# Reshaping a nanobody's interface with Protein S100

A single phenylalanine is the only aromatic residue in this site on Protein S100, a member of a family of calcium-binding proteins. The rest of the site, formed by helices and their connecting loops, is mostly aliphatic, with a few polar and charged side chains.

Target sequence: MSQLQAAMMAIIGVFRKNAGQDKTLNKTELKTLLETEFGDLLVNSKDKNAIDKVFKGLDRDGNGSVDFSEFVIMVAALSVAINDIR

Starting nanobody: QVQLVESGGGLVQAGGSLRLSCAASGFTNATLQDGWYRQAPGKQRELVAAIVLDLMILYGDSVKGRFTISRGNAKNTVYLQMNSLSVEDTAVYYCARLVPVYGPDGGAGLRFYWGQGTQVTVSS

Co-folded model of the target and the binder:
């Protein structure tokens, strides 16, 4: 298994660990995922609604859940920012 | 039609401060990232600061502690407060916004929009 394949499986695993039975993330599940995986990158933000804003930004059809495709978009956006900041 | 317009650049003495503004208009998609990039003569464009997913703020090592990115109300304006400026901060500063794009078949991608840039010159 290549490094890239292992990374892709890790992305899938993280999503599935946090998703509900419908294989999507509700807001609480997304919050838990972000705190677990990105807690060291969270801002010294005073924005109490940050999770709501992230959830609305990812939930493109407004159905109250974030699917794997939307999660991958989030991962891509973070990857771009981290790569560009170096 | 979407647009980003920077303002607030200029000439400043070393040790001084400037505040850049980026006015965003015409955007209907979710915002994945708002960022400030800069490009000095002969150098590659580099990301200076970013707000990612309305949650995370990243800073380049050379500006950490001196620069602060923020947004105004309603996400129409993005700011970069630059303090303790030095000659090495001389560059054209660009604001950029990353948004998702979706094709008619449900395919997904990412797109950056860029402003025209504003010059910041720090004299010693």
């Amino acid at each position: 298994m290549s490094q890239l394949q292992a990374a892709m499986m890790a992305i899938i695993g993280v999503f599935r660990k946090n998703a509900g039975q419908d294989k999507t993330l509700n807001k609480t599940e997304l919050k838990t995922l972000l705190e677990t995986e990105f807690g060291d990158l969270l801002v010294n933000s005073k924005d109490k609604n940050a999770i709501d804003k992230v959830f609305k930004g990812l939930d493109r059809d407004g159905n109250g859940s974030v699917d794997f495709s939307e999660f991958v978009i989030m991962v891509a956006a973070l990857s771009v920012a981290i790569n560009d900041i170096r | 039609q979407v647009q980003l317009v920077e303002s607030g650049g200029g000439l400043v003495q070393a040790g001084g401060s400037l505040r850049l503004s980026c006015a965003a208009s015409g955007f209907t998609n979710a915002t994945l990232q708002d960022g400030w990039y800069r490009q000095a003569p002969g150098k590659q464009r580099e990301l200076v600061a970013a707000i990612v997913l309305d949650l995370m703020i990243l800073y380049g090592d050379s500006v950490k502690g001196r620069f602060t990115i923020s947004r105004g109300n309603a996400k129409n304006t993005v700011y970069l407060q630059m303090n303790s400026l030095s000659v090495e901060d001389t560059a054209v500063y660009y604001c950029a916004r990353l948004v998702p794009v979706y094709g008619p078949d449900g395919g997904a991608g990412l797109r950056f929009y860029w402003g025209q840039g504003t010059q910041v010159t720090v004299s010693s």

Residues are numbered sequentially along each chain, without an antibody numbering scheme. All structures are computer models, and all effects on binding are predicted from them rather than measured.

The binder starts with CDR2 spread from target Leu34 to Ile85, CDR1 near Gly57 and Ala77, and CDR3 against Arg60 and the helix bearing Ile73 and Val80. Each variant is built on, and compared with, the current lead, which at first is the starting nanobody.

## Leu58→Ile and Phe112→Gln

Binder Leu58 in CDR2 rests on target Ala81, Ile82 and Ile85, while Phe112 in CDR3 covers target Val80. With both replaced, the modelled interaction gets weaker. No reliable pose emerges, so the cost could lie in isoleucine's different branching, glutamine's polarity or both.

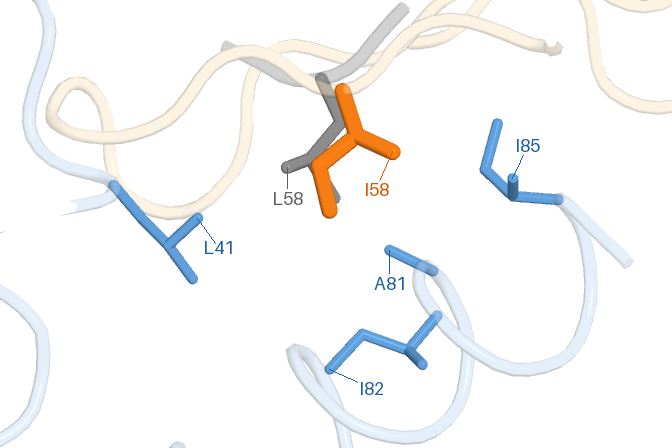
Leu58→Ile, with the old side chain in gray, the new one in orange, and target Leu41, Ala81, Ile82 and Ile85 in blue. In every panel, a dashed line is a polar contact in that particular model; the description keeps to bonds found in a majority of the models.

## Tyr59→Val

Tyr59 in CDR2 only grazes target Ile85. Valine leaves the modelled interaction about as strong as before. It makes the same glancing contact, suggesting that the ring contributes little, and the replacement is not kept.

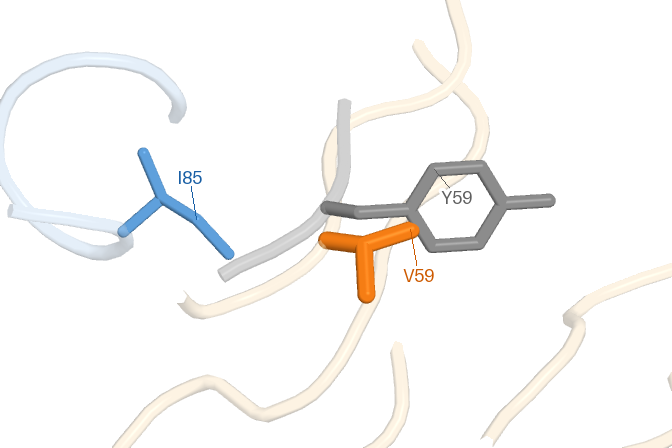
Tyr59→Val beside target Ile85.

## Gln33→Trp and Met56→Ser

Gln33 in CDR1 lightly touches target Ala77, Val80 and Ala81, and Met56 in CDR2 nestles among target Phe38, Leu41, Leu42 and Leu78. The modelled interaction becomes far weaker, with no dependable pose. Serine may leave the hydrophobic cluster unfilled, or tryptophan may crowd the helix.

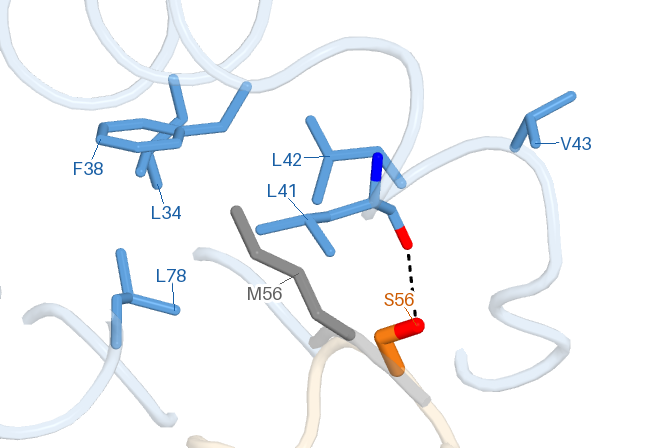
Met56→Ser among target Phe38, Leu41, Leu42 and Leu78.

## Ala30→Asn and Leu55→Ile

Ala30 in CDR1 lies against target Gly57, and Leu55 in CDR2 meets target Leu34, Leu42 and Val54. Modelled strength hardly changes, and the current lead stands. Asn30 still meets Gly57. Ile55 keeps leucine's partners, adding target Ala50 and a backbone hydrogen bond with Val43, yet these extra contacts bring no evident gain.

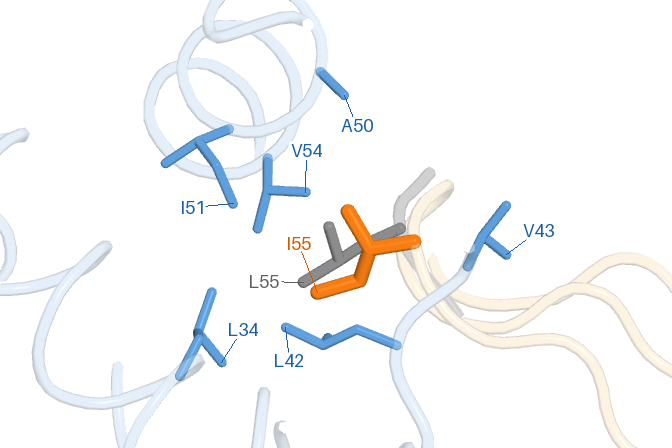
Leu55→Ile with target Leu34, Leu42, Val43, Ala50 and Val54.

## Tyr102→Phe and Leu110→Lys

In CDR3, Tyr102 leans on target Arg60 and Leu110 on target Ala76. This pair of replacements makes the modelled interaction much weaker, and the binder cannot be placed reliably. Burying a charge against a nonpolar helix is a plausible cause, although tyrosine's hydroxyl is lost at the same time.

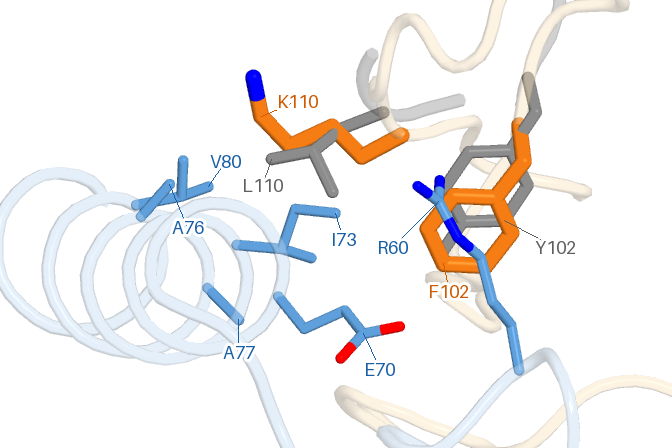
Tyr102→Phe and Leu110→Lys with target Arg60, Ile73, Ala76 and Ala77.

## Asp54→Ile and Leu58→Ser

Asp54 in CDR2 skims target Ala50 and Lys53, while binder Leu58 covers target Ala81, Ile82 and Ile85. The result is a far weaker modelled interaction, without a trustworthy pose. Serine probably gives up nonpolar packing, and isoleucine removes a negative charge near Lys53. Either could matter.

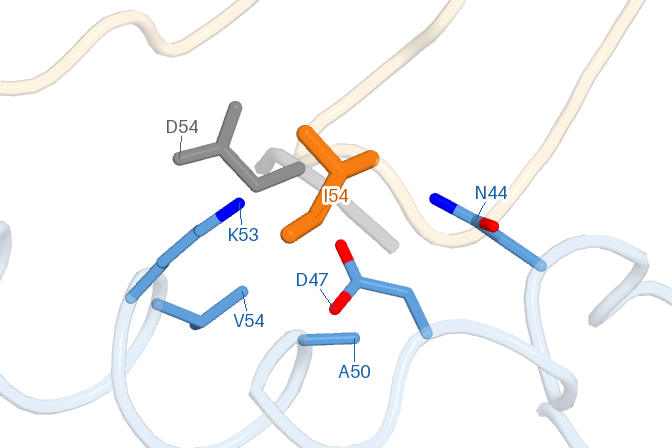
Asp54→Ile near target Ala50, Lys53 and Val54.

## Ala30→Phe and Pro100→Lys

Binder Ala30 touches target Gly57, and Pro100 in CDR3 just reaches target Ile73. The modelled interaction gets stronger, and this variant becomes the current lead.

Phe30 spans target Val54 and Gly57, where glycine's lack of a side chain likely leaves room for a ring. Lys100 lies along Ile73 and hydrogen-bonds to the backbone of target Gly57 and Leu58, at a helix end where free carbonyls suit a positive group. Either replacement, or both, may be responsible.

Elsewhere, binder Gly106 gains a backbone hydrogen bond to target Arg60, binder Leu55 trades target Leu34 for Ala50, and framework Lys75 approaches the like charge of target Lys53.

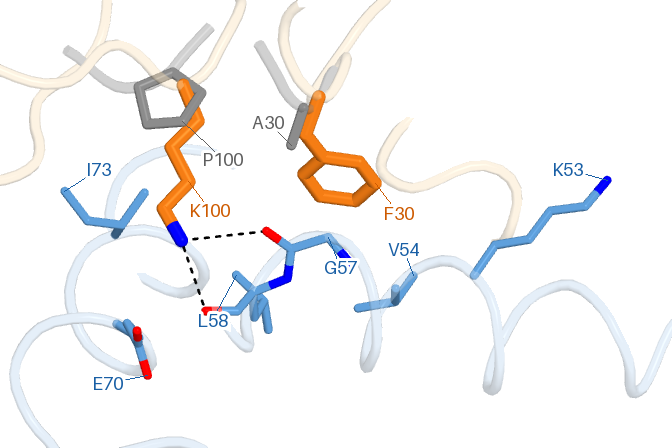
Ala30→Phe and Pro100→Lys with target Val54, Gly57, Leu58 and Ile73.

## Leu58→Ile and Leu98→Val

Binder Leu58 now contacts target Ala81 and Ile85, and Leu98 in CDR3 contacts target Ala77. Replacing both weakens the modelled interaction. Ile58 retains only Ile85, and Val98 has no consistent partner. Side chains that branch nearer the backbone seem less able to reach these small alanines.

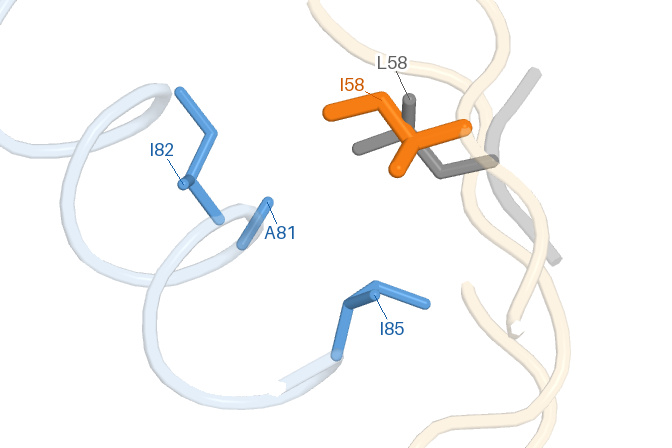
Leu58→Ile against target Ala81, Ile82 and Ile85.

## Leu32→Trp and Leu110→Ile

Leu32 in CDR1 sits on target Ala77, and binder Leu110 on target Ala76. The modelled interaction is essentially unchanged, so neither replacement is kept. Trp32 reaches target Leu58, Ile73, Met74 and Ala77, while Ile110 shifts to Ala77. However, binder Val52 and Met56 lose target Leu78, and binder Ala108 loses Ile73, so gains and losses may cancel.

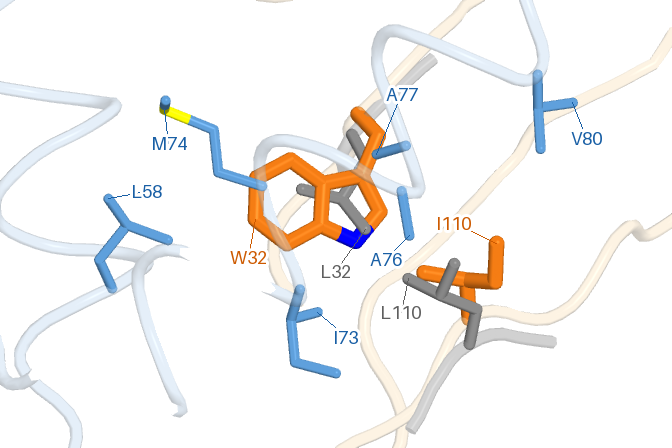
Leu32→Trp and Leu110→Ile with target Leu58, Ile73, Met74, Ala76 and Ala77.

## Leu55→Trp and Leu58→Phe

Binder Leu55 fits among target Leu42, Ala50, Ile51 and Val54, with a backbone hydrogen bond to Val43. Binder Leu58 meets target Ala81 and Ile85. With two aromatics, the modelled interaction gets weaker. Phe58 touches more of the target, including Leu41, which binder Met56 loses. Trp55 gains target Leu34 but gives up Val54 and the hydrogen bond. The added bulk may shift CDR2 out of a better fit.

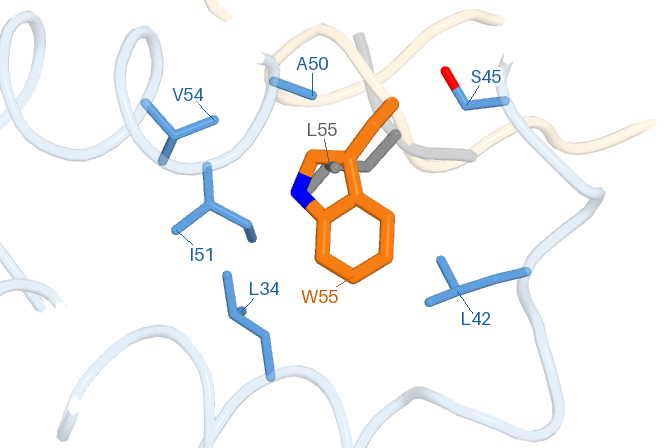
Leu55→Trp among target Leu34, Leu42, Ala50, Ile51 and Val54.

## Thr31→Val and Leu53→Asn

Thr31 in CDR1 makes no lasting target contact, whereas Leu53 in CDR2 presses against target Val54, Met74 and Leu78. A weaker modelled interaction results. Val31 remains unengaged, Asn53 only brushes leucine's partners, and binder Leu58 loses target Ile85. A polar amide in a hydrophobic patch is the likelier cause, though it is not tested alone.

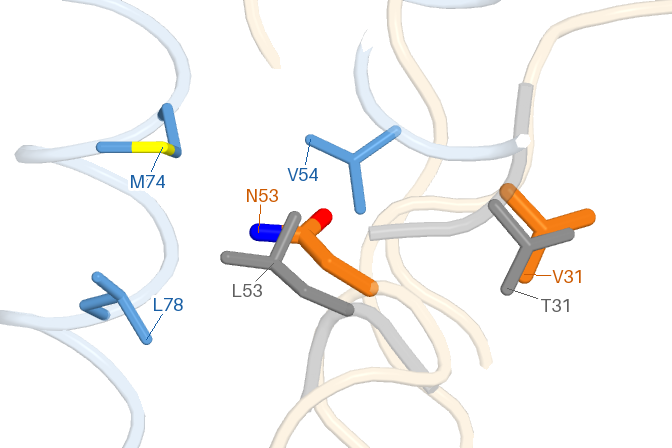
Leu53→Asn and Thr31→Val with target Val54, Met74 and Leu78.

## Phe112→Trp

Binder Phe112 covers target Val80. Enlarging the ring makes little difference to the modelled interaction, and phenylalanine stays. Trp112 only skims target Val80 and Asp84, and binder Leu110 loses target Ala76. The contacts do not explain why this looser packing is tolerated.

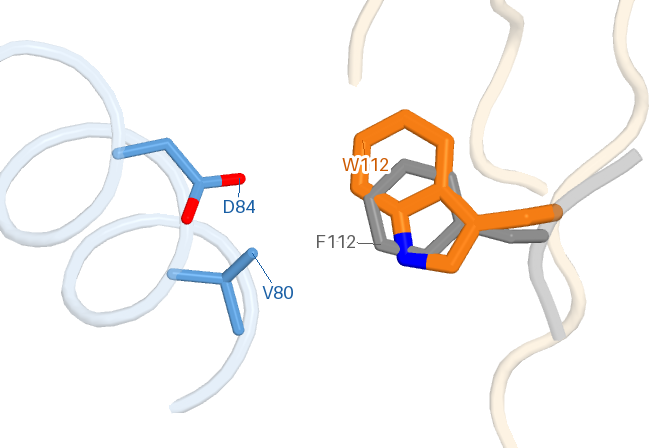
Phe112→Trp beside target Val80 and Asp84.

## Met56→Tyr

In the current lead, binder Met56 touches target Leu41, Leu42 and Leu78. The modelled interaction holds level with tyrosine, which is not carried forward. The ring adds target Phe38, but the backbone hydrogen bond between binder Leu55 and target Val43 disappears, perhaps offsetting that gain.

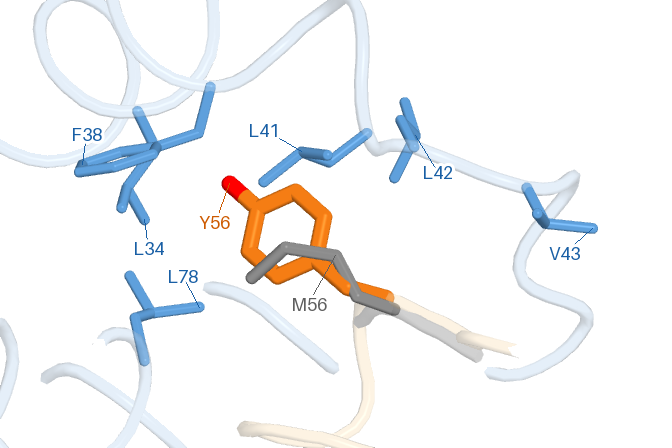
Met56→Tyr with target Phe38, Leu41, Leu42, Val43 and Leu78.

## Asp54→Glu and Met56→Ile

Binder Asp54 is just within reach of target Ala50 and Lys53, and binder Met56 lies on target Leu41, Leu42 and Leu78. Together the replacements strengthen the modelled interaction, and both enter the current lead.

Glu54 settles against target Lys53 and Val54, its extra methylene plausibly bringing the acid nearer the lysine. Binder Lys75 is no longer close to Lys53 in this model. Ile56 exchanges Leu78 for target Phe38 and keeps the cluster hydrophobic. The two contributions cannot be separated.

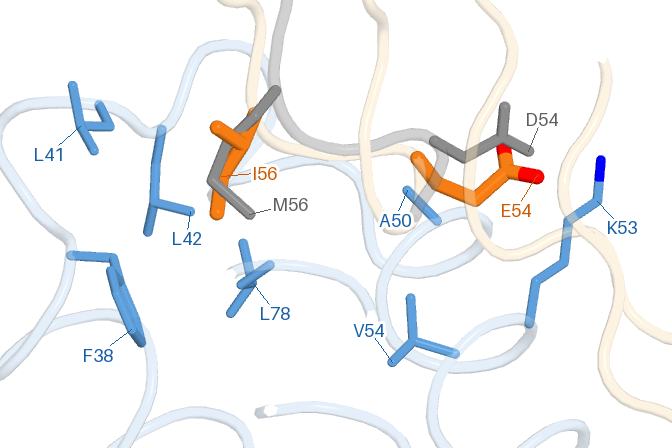
Met56→Ile and Asp54→Glu with target Phe38, Leu41, Leu42, Lys53 and Val54.

## Tyr102→Glu

Binder Tyr102 rests against target Arg60. With glutamate the modelled interaction is neither clearly stronger nor weaker, and tyrosine is retained. Glu102 finds no stable partner, despite the nearby positive charge. The ring appears dispensable, which casts suspicion on Leu110→Lys in the earlier pairing with Tyr102→Phe.

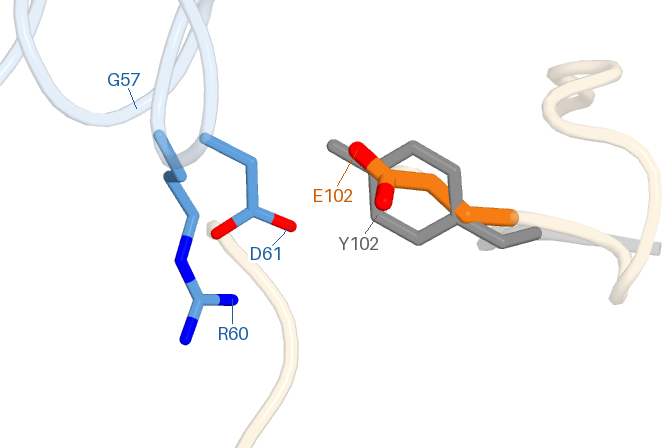
Tyr102→Glu near target Gly57, Arg60 and Asp61.

## Gly107→Arg

Gly107 in CDR3 has only marginal contact with target Arg60. Modelled strength stays about the same, and the current lead is unchanged. Arg107 is just as marginal, so its charge may be free to point into solvent.

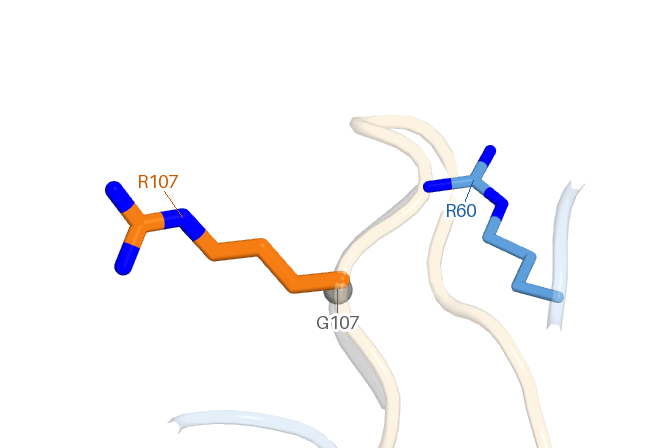
Gly107→Arg beside target Arg60.

## Leu55→Glu and Tyr59→Trp

Binder Leu55 now contacts target Asn44, Ala50 and Ile51 and shares a backbone hydrogen bond with Val43, while binder Tyr59 grazes target Ile85. In this variant the modelled interaction gets weaker. Glu55 meets only target Leu42 and Ala50 and lacks the hydrogen bond. Trp59 stays peripheral, and binder Ile56 picks up target Leu78. Placing a carboxylate in largely nonpolar surroundings is the more probable cost.

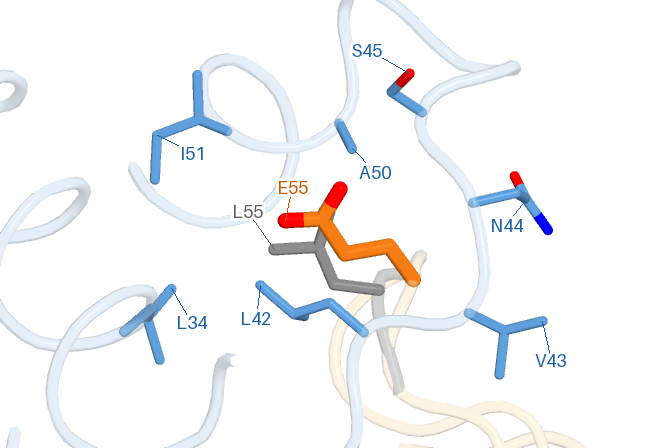
Leu55→Glu among target Leu42, Val43, Asn44, Ala50 and Ile51.

## Phe30→His and Leu53→Tyr

Binder Phe30 lies across target Lys53, Val54 and Gly57, and binder Leu53 against target Val54, Met74 and Leu78. The modelled interaction weakens sharply. His30 scarcely reaches Gly57, and Tyr53 swaps Leu78 for target Leu58. Binder Glu54 also loses Val54, and Lys100 loses its hydrogen bonds to the target backbone. One or both of the more polar rings may unseat the neighbouring loops.

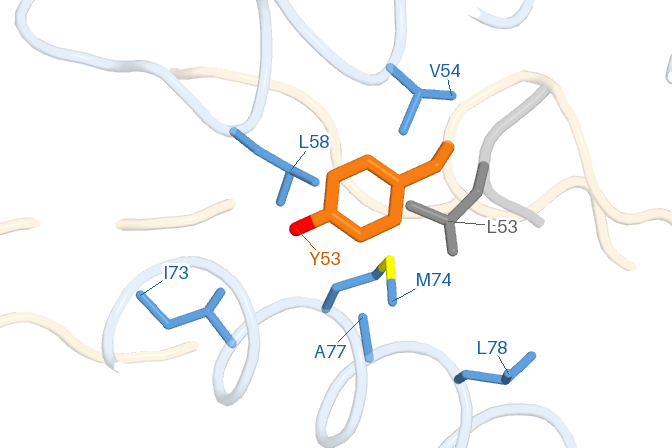
Leu53→Tyr with target Val54, Leu58, Met74 and Leu78.

## Leu32→Phe

Binder Leu32 touches target Ile73 and Ala77. Phenylalanine makes the modelled interaction stronger and joins the current lead. The ring keeps both partners and extends to target Leu58. Binder Val52 gains target Ala81 and binder Leu110 gains Ile73 and Ala77, although Lys100 slips off Ile73.

This single replacement can take the credit. Phenylalanine probably fills nonpolar space that leucine leaves open. Tryptophan also reached target Leu58, but without net benefit, perhaps because of its bulk or the accompanying Leu110→Ile.

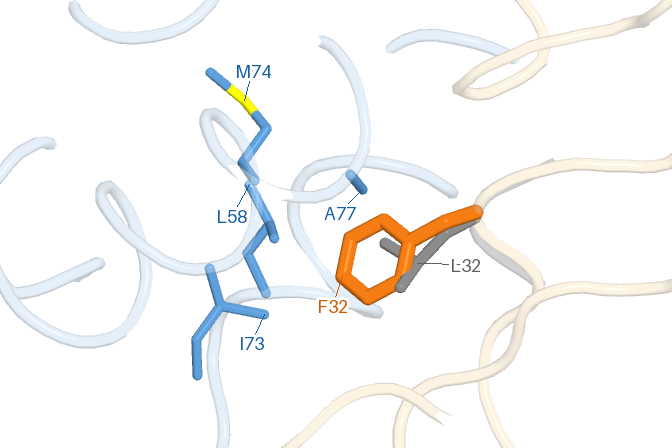
Leu32→Phe with target Leu58, Ile73, Met74 and Ala77.

## The combined replacements

The best design carries Ala30→Phe, Leu32→Phe, Asp54→Glu, Met56→Ile and Pro100→Lys. Its modelled interaction is far stronger than that of the starting nanobody, and its interface is predicted with confidence, although binder Lys75 is again close to target Lys53.

Final sequence: QVQLVESGGGLVQAGGSLRLSCAASGFTNFTFQDGWYRQAPGKQRELVAAIVLELIILYGDSVKGRFTISRGNAKNTVYLQMNSLSVEDTAVYYCARLVKVYGPDGGAGLRFYWGQGTQVTVSS

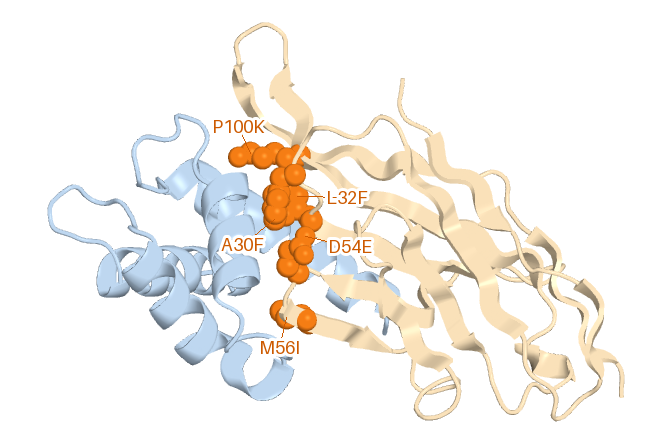
The final complex, with the target in pale blue, the binder in pale orange and the side chains that differ from the start as orange spheres.

## What this target wants from a binder

The predictions favor a hydrophobic core of medium-sized side chains in CDR2. Binder Leu53 faces target Val54, Met74 and Leu78, binder Leu55 and Ile56 engage the loop around target Leu42, and binder Leu58 covers target Ala81, Ile82 and Ile85. In CDR1, they favor phenylalanine at position 32, between target Leu58, Ile73 and Ala77. Binder Leu47, Leu98, Leu110 and Phe112 extend the nonpolar surface along the target's last helix.

Polar groups appear best placed where they have partners: binder Lys100 at the backbone of target Gly57 and Leu58, binder Glu54 beside target Lys53, and the unaltered framework Tyr37 at target Asp84. The evidence supports Lys100 only together with Phe30, and Glu54 only together with Ile56.

The predictions disfavor variants that put polar or charged side chains at binder positions 53, 55, 56, 58 or 110, trade binder Leu58 for isoleucine, or enlarge positions 55 and 58 together, though all these warnings come from paired replacements. Peripheral positions 59, 102 and 107 tolerate the single replacements tried, without predicted gain. Added bulk looks useful only when it fills nonpolar space and leaves the surrounding fit largely intact.